# Variants of a minibinder against an Amycolatopsis response regulator

The target is a response regulator from Amycolatopsis, or possibly one domain of it.

Target sequence: MNVLLFGRNPATVSRVTAALSAAGFAADGVASEEAALSRLGVVDALVLGAGVVGPLRERLTAAAARHGVRWVQGPHILPERDALEYVRTEILPRLKSAQR

Starting binder sequence: MSQKEIEEIFRRFWKLLDREWKEFVEEAKKLETKEEKLALFYRFRGFIFKEFDKASKNVPKKERKEKFNLLDQFLEDIRYTVKYEPNVFSPPQ

Co-folded model of the target and the binder:
């Protein structure tokens, strides 16, 4: 499964992208709206960081819908929380539910 | 100061952040307006910054700045969420 992670905080994006890859996804992570929009056509799912809210979220989710890309949004991740544990506990269940 | 001591200092600090963050989330749910939630957030942030300064007082400057940047980025992301979607706080696991 090809997964695109978009979040506002580059360090968090890097941590969670690495964790998604360790969990077995073909993961790429970006911290700019332009980079996210340019990649929606080649991914199976979009994961949004918790800080992607308001007009930014509406633009990203509308673009995902136009490409037939399912999206989910993760909760905030504390700075020292293990990113692989976060992905397995918070992101994977959301991705499974979104397949429906 | 040894690396083990530095690690223990920040381990204790992150536990404090986790507890205070959970309390912030529960208290923010009781408030009706964005402005009330922002005021609560700024009190929470002020307390956390004060506790960070106390905990990291003797930590070497470079490592203290590294940890502060992680903290500041997390808190700024929360501030943005309170500002634009104040009712989207997830329950802690």
């Amino acid at each position: 499964m090809n997964v695109l992670l978009f979040g506002r905080n580059p360090a968090t994006v890097s941590r969670v992208t690495a964790a998604l890859s360790a969990a077995g996804f073909a993961a790429d992570g970006v911290a700019s709206e332009e980079a996210a929009l340019s990649r929606l056509g080649v991914v199976d799912a979009l994961v949004l960081g918790a800080g992607v809210v308001g007009p930014l979220r509406e633009r990203l989710t509308a673009a995902a819908a136009r490409h037939g890309v399912r999206w989910v949004q993760g909760p905030h991740i504390l700075p020292e929380r293990d990113a692989l544990e976060y992905v397995r506990t918070e992101i994977l269940p959301r991705l499974k539910s979104a397949q429906r | 100061m040894s690396q083990k001591e530095i690690e223990e200092i920040f381990r204790r600090f992150w536990k404090l952040l986790d507890r205070e963050w959970k309390e912030f989330v529960e208290e923010a749910k009781k408030l009706e307006t964005k402005e009330e939630k922002l005021a609560l957030f700024y009190r929470f942030r002020g307390f956390i910054f004060k506790e960070f300064d106390k905990a990291s007082k003797n930590v070497p400057k470079k490592e203290r700045k590294e940890k502060f940047n992680l903290l500041d980025q997390f808190l700024e992301d929360i501030r943005y969420t309170v500002k634009y979607e104040p009712n989207v706080f997830s329950p802690p696991q």

All structures and outcomes here come from computation, not from experiment.

## Leu17Tyr, Asp77Asn and Tyr80Glu

The first mutant combines Leu17Tyr, Asp77Asn and Tyr80Glu, and comes out far behind the starting design in the prediction. At the start, binder Leu17 rests against target Leu78, binder Asp77 forms a salt bridge with target Arg8, and binder Tyr80 lies against target Arg8 and Val53.

The mutant cannot be placed reliably on the target, so its contacts are unknown. Neutral asparagine cannot preserve a salt bridge, which is one plausible cost. The start remains the running best.

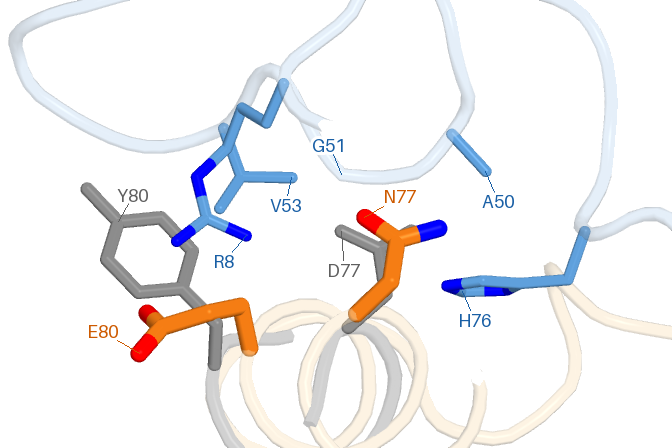
Asp77Asn and Tyr80Glu, overlaid on the earlier pose near target Arg8, Val53 and His76, with old side chains gray, new ones orange and target residues blue. In every panel, a dashed line is a polar contact in that particular model; a bond that most other predictions lack is treated as absent in the text.

## Phe74Met and Tyr80His

Pairing Phe74Met with Tyr80His puts the binder far behind in the prediction. Phe74, on the binder's third helix, normally covers the target loop at Ile77, Leu78 and Pro79. No dependable model of the new complex emerges. Disturbing this nonpolar patch and the packing at target Arg8 together may be too much, so the start is kept.

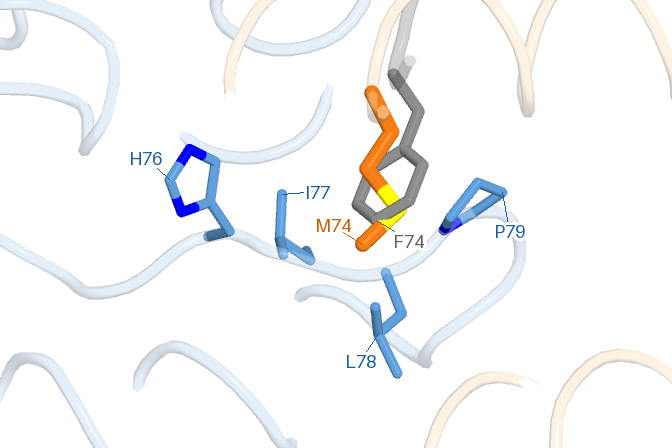
Phe74Met beside target His76, Ile77, Leu78 and Pro79.

## Leu17Ile, Asp18Lys and Phe74Leu

With Leu17Ile, Asp18Lys and Phe74Leu, the mutant comes out about level with the running best. All three new side chains face target Leu78: Ile17 only grazes it, Lys18 packs there as the aspartate does, and Leu74 holds it while losing target Ile77 and Pro79.

Hydrogen bonds to target His76 and Gly54 disappear, but new packing by binder Trp21 and Tyr84 may compensate. The replacements are not retained.

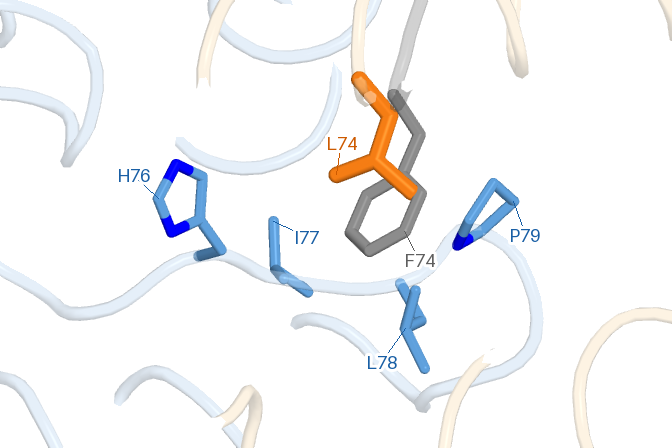
Phe74Leu alongside the target loop from His76 to Pro79.

## Trp14Leu and Gln73Asn

Trp14Leu and Gln73Asn together leave the prediction essentially unchanged. On the binder's first helix, Leu14 preserves the tryptophan's packing against target Pro79 and Glu80, but not its hydrogen bond to the latter. Binder Asn73 settles against target Asn9, which the glutamine only brushes. Gains and losses may cancel, and the running best stays put.

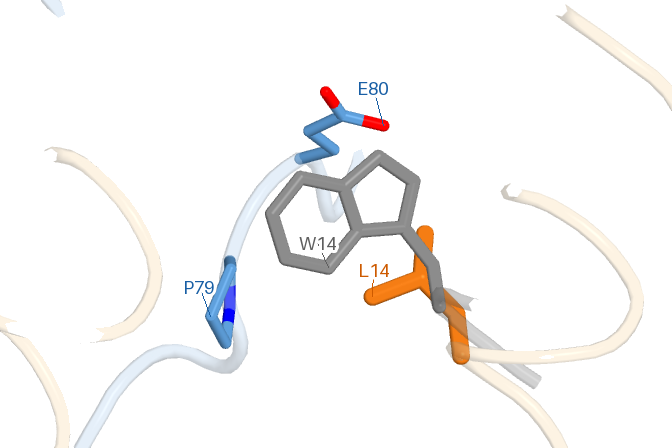
Trp14Leu next to target Pro79 and Glu80.

## Asp18Ile

On its own, Asp18Ile finishes roughly even with the running best and is not kept. Both side chains reach from the first helix to target Leu78. Isoleucine looks like a more natural partner for leucine, but extra hydrophobicity here brings no apparent benefit.

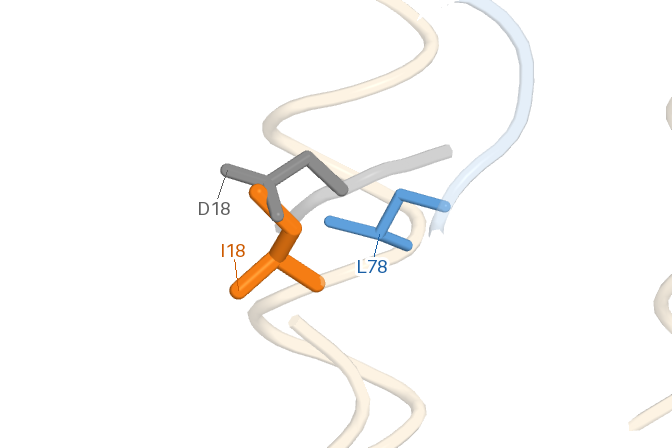
Asp18Ile beside target Leu78.

## Asp18Met, Gln73Leu and Gln93Arg

The mutant carrying Asp18Met, Gln73Leu and Gln93Arg falls far behind in the prediction. Beforehand, binder Asp18 touches target Leu78, binder Gln73 skims target Asn9 and Ala11, and the binder's terminal Gln93 has no lasting partner. These modest contacts do not explain so large a drop, and the mutant's own placement is uncertain.

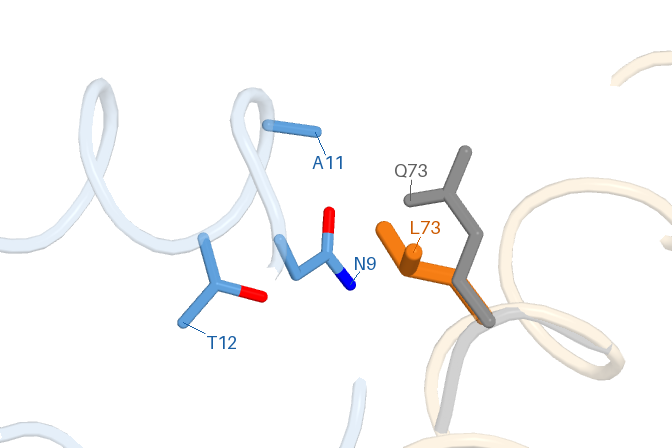
Gln73Leu, superimposed on the earlier pose, near target Asn9, Ala11 and Thr12.

## Phe74Asp, Ile78Phe and Tyr80Ile

Combining Phe74Asp, Ile78Phe and Tyr80Ile leaves the design far behind the running best. No trustworthy arrangement is found, but the old contacts suggest a cause. Binder Asp74 would bring a charge to the target's nonpolar Ile77, Leu78 and Pro79, while binder Phe78 might crowd target His76. The share due to binder Ile80, near target Arg8, cannot be separated out.

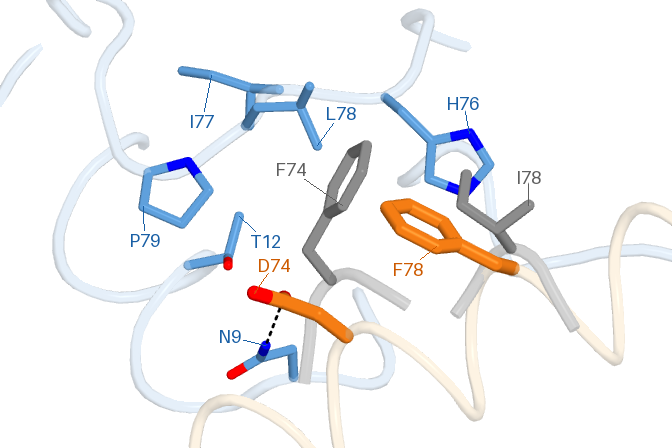
Phe74Asp and Ile78Phe with target Asn9, Thr12 and His76 through Pro79.

## Trp14Arg and Glu85Phe

Trp14Arg plus Glu85Phe comes out far behind in the prediction. Glu85, in a binder loop, originally forms a salt bridge with target Arg57 and a hydrogen bond to the backbone of target Gly54. A phenylalanine side chain can do neither, and arginine may be a poor substitute for binder Trp14 against target Pro79. Both ideas are inferences, since the mutant has no convincing pose.

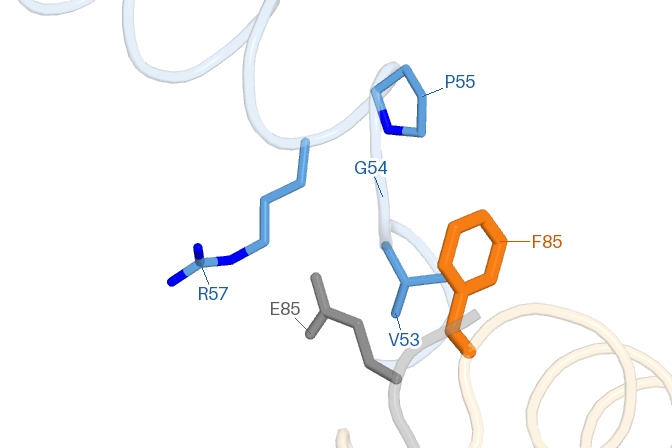
Glu85Phe near target Val53, Gly54, Pro55 and Arg57.

## Leu17Trp

The single replacement Leu17Trp comes out behind the running best. The larger side chain leaves target Leu78 to lean on target Pro79 and hydrogen bond with Glu80. Meanwhile, binder Asp18 loses target Leu78 and ends up near the like charge of target Glu80, and binder Glu85 loses its hydrogen bond. These side effects probably outweigh the new contacts.

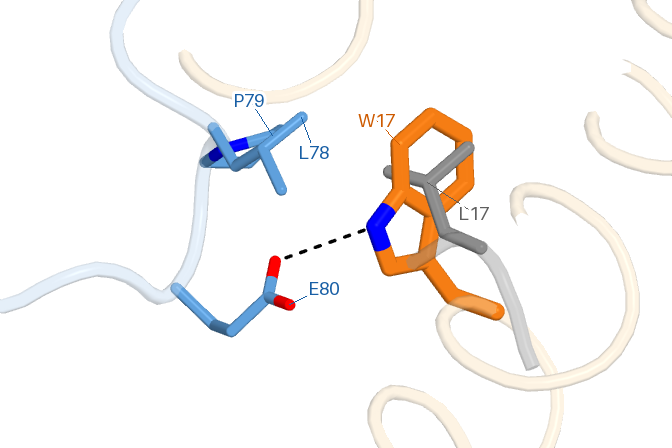
Leu17Trp with target Leu78, Pro79 and Glu80.

## Ile78Val

Ile78Val comes out ahead in the prediction. This third-helix position sits against target His76 both before and after, so the contacts offer no clear explanation. Valine keeps the branched, nonpolar shape with one carbon fewer, perhaps giving the histidine a more comfortable fit. This mutant becomes the running best.

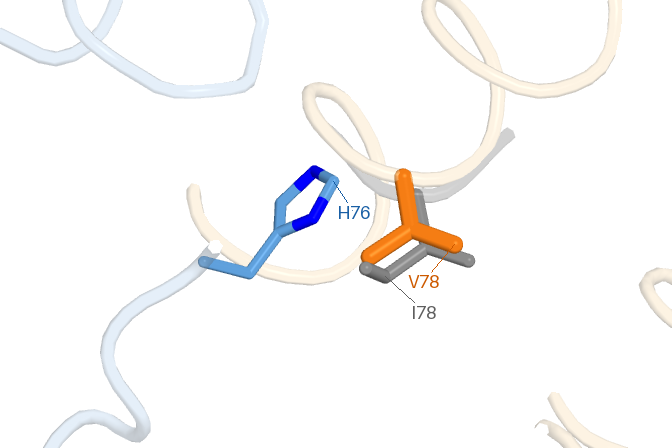
Ile78Val beside target His76.

## Ile48Met, Gln73Asn and Asn87Glu

Adding Ile48Met, Gln73Asn and Asn87Glu moves the design ahead of the running best. Binder Asn73 keeps the glutamine's contact with target Asn9 and adds a hydrogen bond to it, although binder Tyr80 slips off target Val53. Binder positions 48, in the second helix, and 87, in a loop, have no consistent target partner before or after.

The hydrogen bond is an appealing explanation, but Gln73Asn is not tested alone. All three replacements are carried forward.

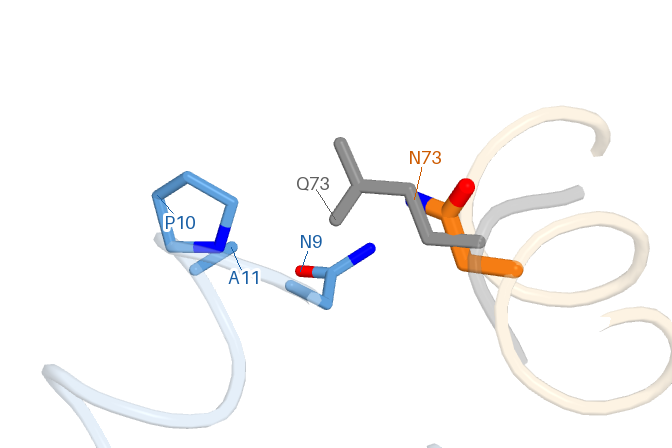
Gln73Asn near target Asn9, Pro10 and Ala11.

## Phe74Tyr

With Phe74Tyr alone, the mutant lands far behind in the prediction. The ring still covers target Ile77, Leu78 and Pro79 and now also reaches His76, while binder Trp21 loses target Leu78. The only chemical difference is a hydroxyl group, which may be costly to bury or may displace neighbors in this largely nonpolar patch. Phenylalanine stays.

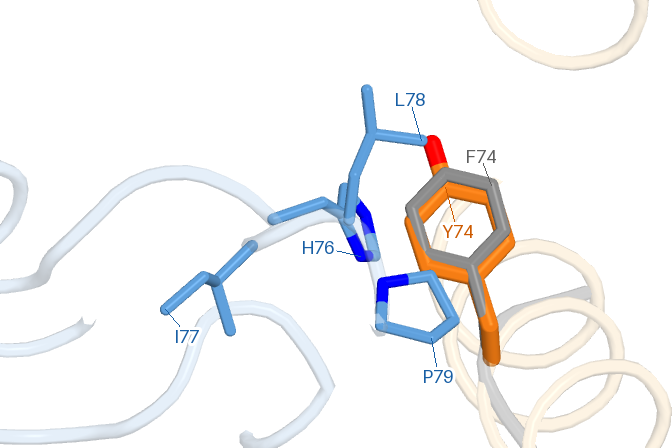
Phe74Tyr against target His76, Ile77, Leu78 and Pro79.

## Leu17Trp, Tyr80Thr and Tyr84Trp

Leu17Trp, Tyr80Thr and Tyr84Trp together come out far behind the running best. Both tryptophans keep their predecessors' partners: target Leu78 and Pro79 for binder position 17, and target Val53, Gly54 and Pro55 for position 84. Binder Thr80 trades packing against target Arg8 for a hydrogen bond to it, and touches target Val53.

As with Leu17Trp alone, binder Asp18 leaves target Leu78 and approaches target Glu80. That repulsion may contribute, as may the lost contact between binder Trp21 and target His76.

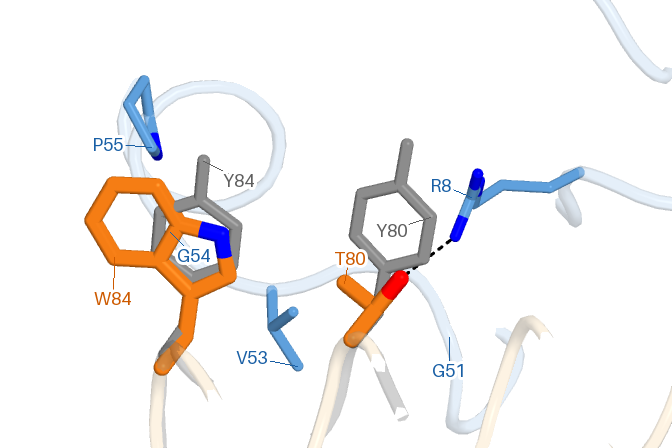
Tyr84Trp and Tyr80Thr with target Arg8, Val53, Gly54 and Pro55.

## Leu70Gly, Asn73Val and Tyr84Asn

The prediction hardly moves for Leu70Gly, Asn73Val and Tyr84Asn. Binder Gly70 nearly loses target Pro79, binder Val73 meets target Asn9 without a hydrogen bond, and binder Asn84 only skims target Val53 and Gly54. New contacts from binder Asp77 to target His76, and from binder Tyr80 to target Val53, may make up the difference. The running best is unchanged.

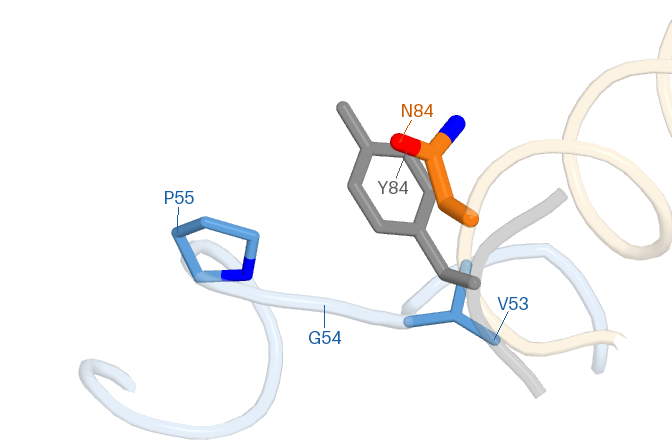
Tyr84Asn near target Val53, Gly54 and Pro55.

## Thr81Ile and Glu85Tyr

Thr81Ile with Glu85Tyr drops far behind in the prediction. Binder Thr81 hydrogen bonds to target His76 and the backbone of target Ala50, whereas isoleucine lacks the hydroxyl and makes only glancing contact. Binder Tyr85 lies over target Val53, Gly54 and Pro55 but gives up the salt bridge to target Arg57. The added packing seems a poor exchange for these polar links.

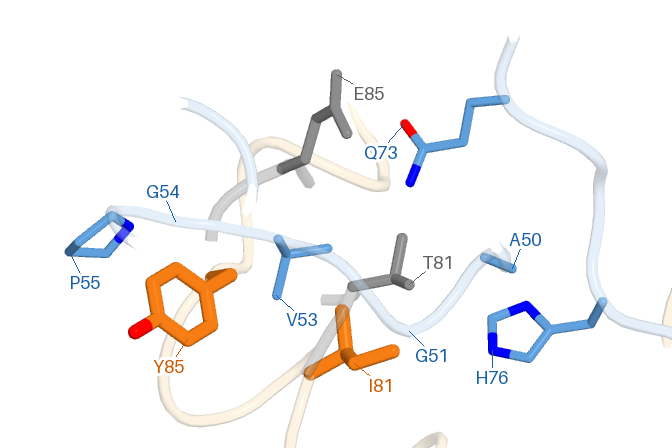
Thr81Ile and Glu85Tyr among target Ala50, Val53, Gly54, Pro55 and His76.

## Leu70Gly and Tyr80Leu

The combination of Leu70Gly and Tyr80Leu comes out ahead in the prediction. Binder Gly70 retains just a trace of the leucine's contact with target Pro79. Binder Leu80 takes over the tyrosine's place against target Arg8, where it may suit the nonpolar stem of the arginine. No new contact accounts for the gain, and neither replacement is isolated. Both join the running best.

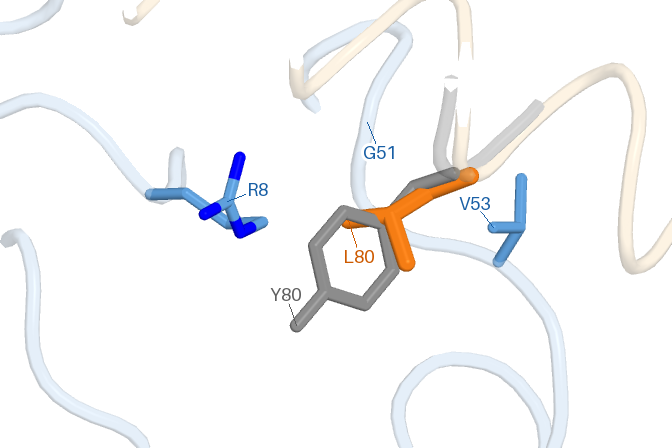
Tyr80Leu beside target Arg8, Gly51 and Val53.

## Trp14Val, Trp21Thr and Tyr84Leu

A mutant with Trp14Val, Trp21Thr and Tyr84Leu ends up far behind the running best. It removes large aromatic side chains from three parts of the target: Pro79 and Glu80, His76 and Leu78, and Val53 through Pro55. Its placement is unreliable, plausibly because so much packing surface goes at once. None of these replacements is kept.

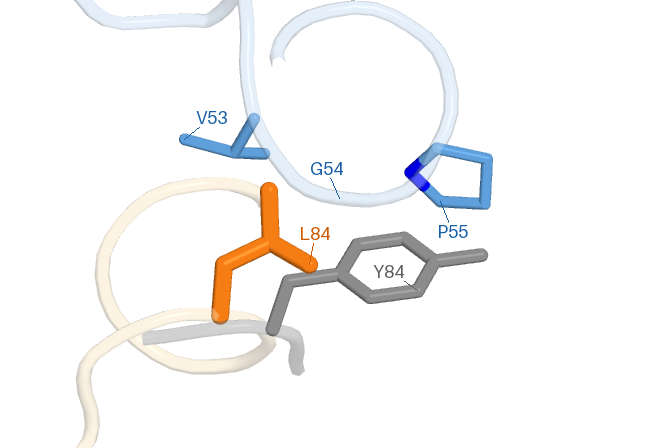
Tyr84Leu, overlaid on the earlier pose, near target Val53, Gly54 and Pro55.

## The overall best design

The best of the series carries Ile48Met, Leu70Gly, Gln73Asn, Ile78Val, Tyr80Leu and Asn87Glu. It comes out far ahead of the start in the prediction, with a confidently modelled interface.

Final binder sequence: MSQKEIEEIFRRFWKLLDREWKEFVEEAKKLETKEEKLALFYRFRGFMFKEFDKASKNVPKKERKEKFNGLDNFLEDVRLTVKYEPEVFSPPQ

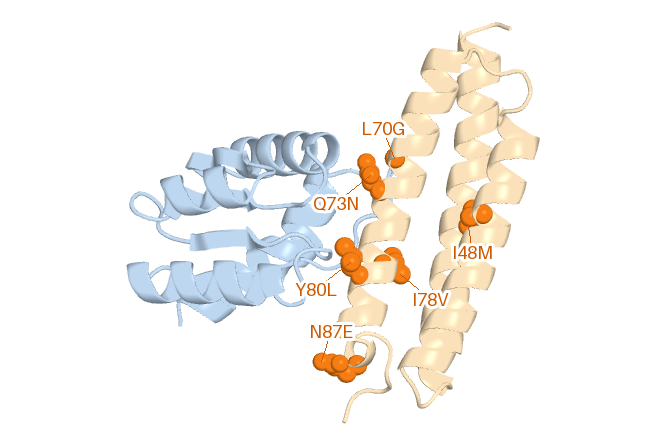
The whole final complex, with the target pale blue, the binder pale orange and side chains that differ from the start as orange spheres.

## What this target wants from a binder

The predictions favor nonpolar cover for the target loop from His76 to Pro79, supplied by binder Trp14, Leu17, Trp21, Phe74 and Val78. Single replacements give the firmest guidance: valine over isoleucine at 78, phenylalanine over tyrosine at 74, and leucine over tryptophan at 17. Position 18 accepts aspartate or isoleucine about equally.

Around that patch, the favored design places matching polar groups. Binder Asp77, Glu85 and Lys67 form salt bridges with target Arg8, Arg57 and Glu80, respectively, and binder Thr81 hydrogen bonds to target Ala50 and His76. Binder Asn73, Leu80 and Tyr84 add packing against target Asn9, Arg8 and the Val53 to Pro55 stretch.

The predictions argue against polar groups at binder position 74 and extra bulk at 17. With less certainty, because the replacements come in combinations, they also discourage removing the charges at 77 and 85, losing the hydroxyl at 81, or shrinking the aromatics at 14, 21 and 84 together.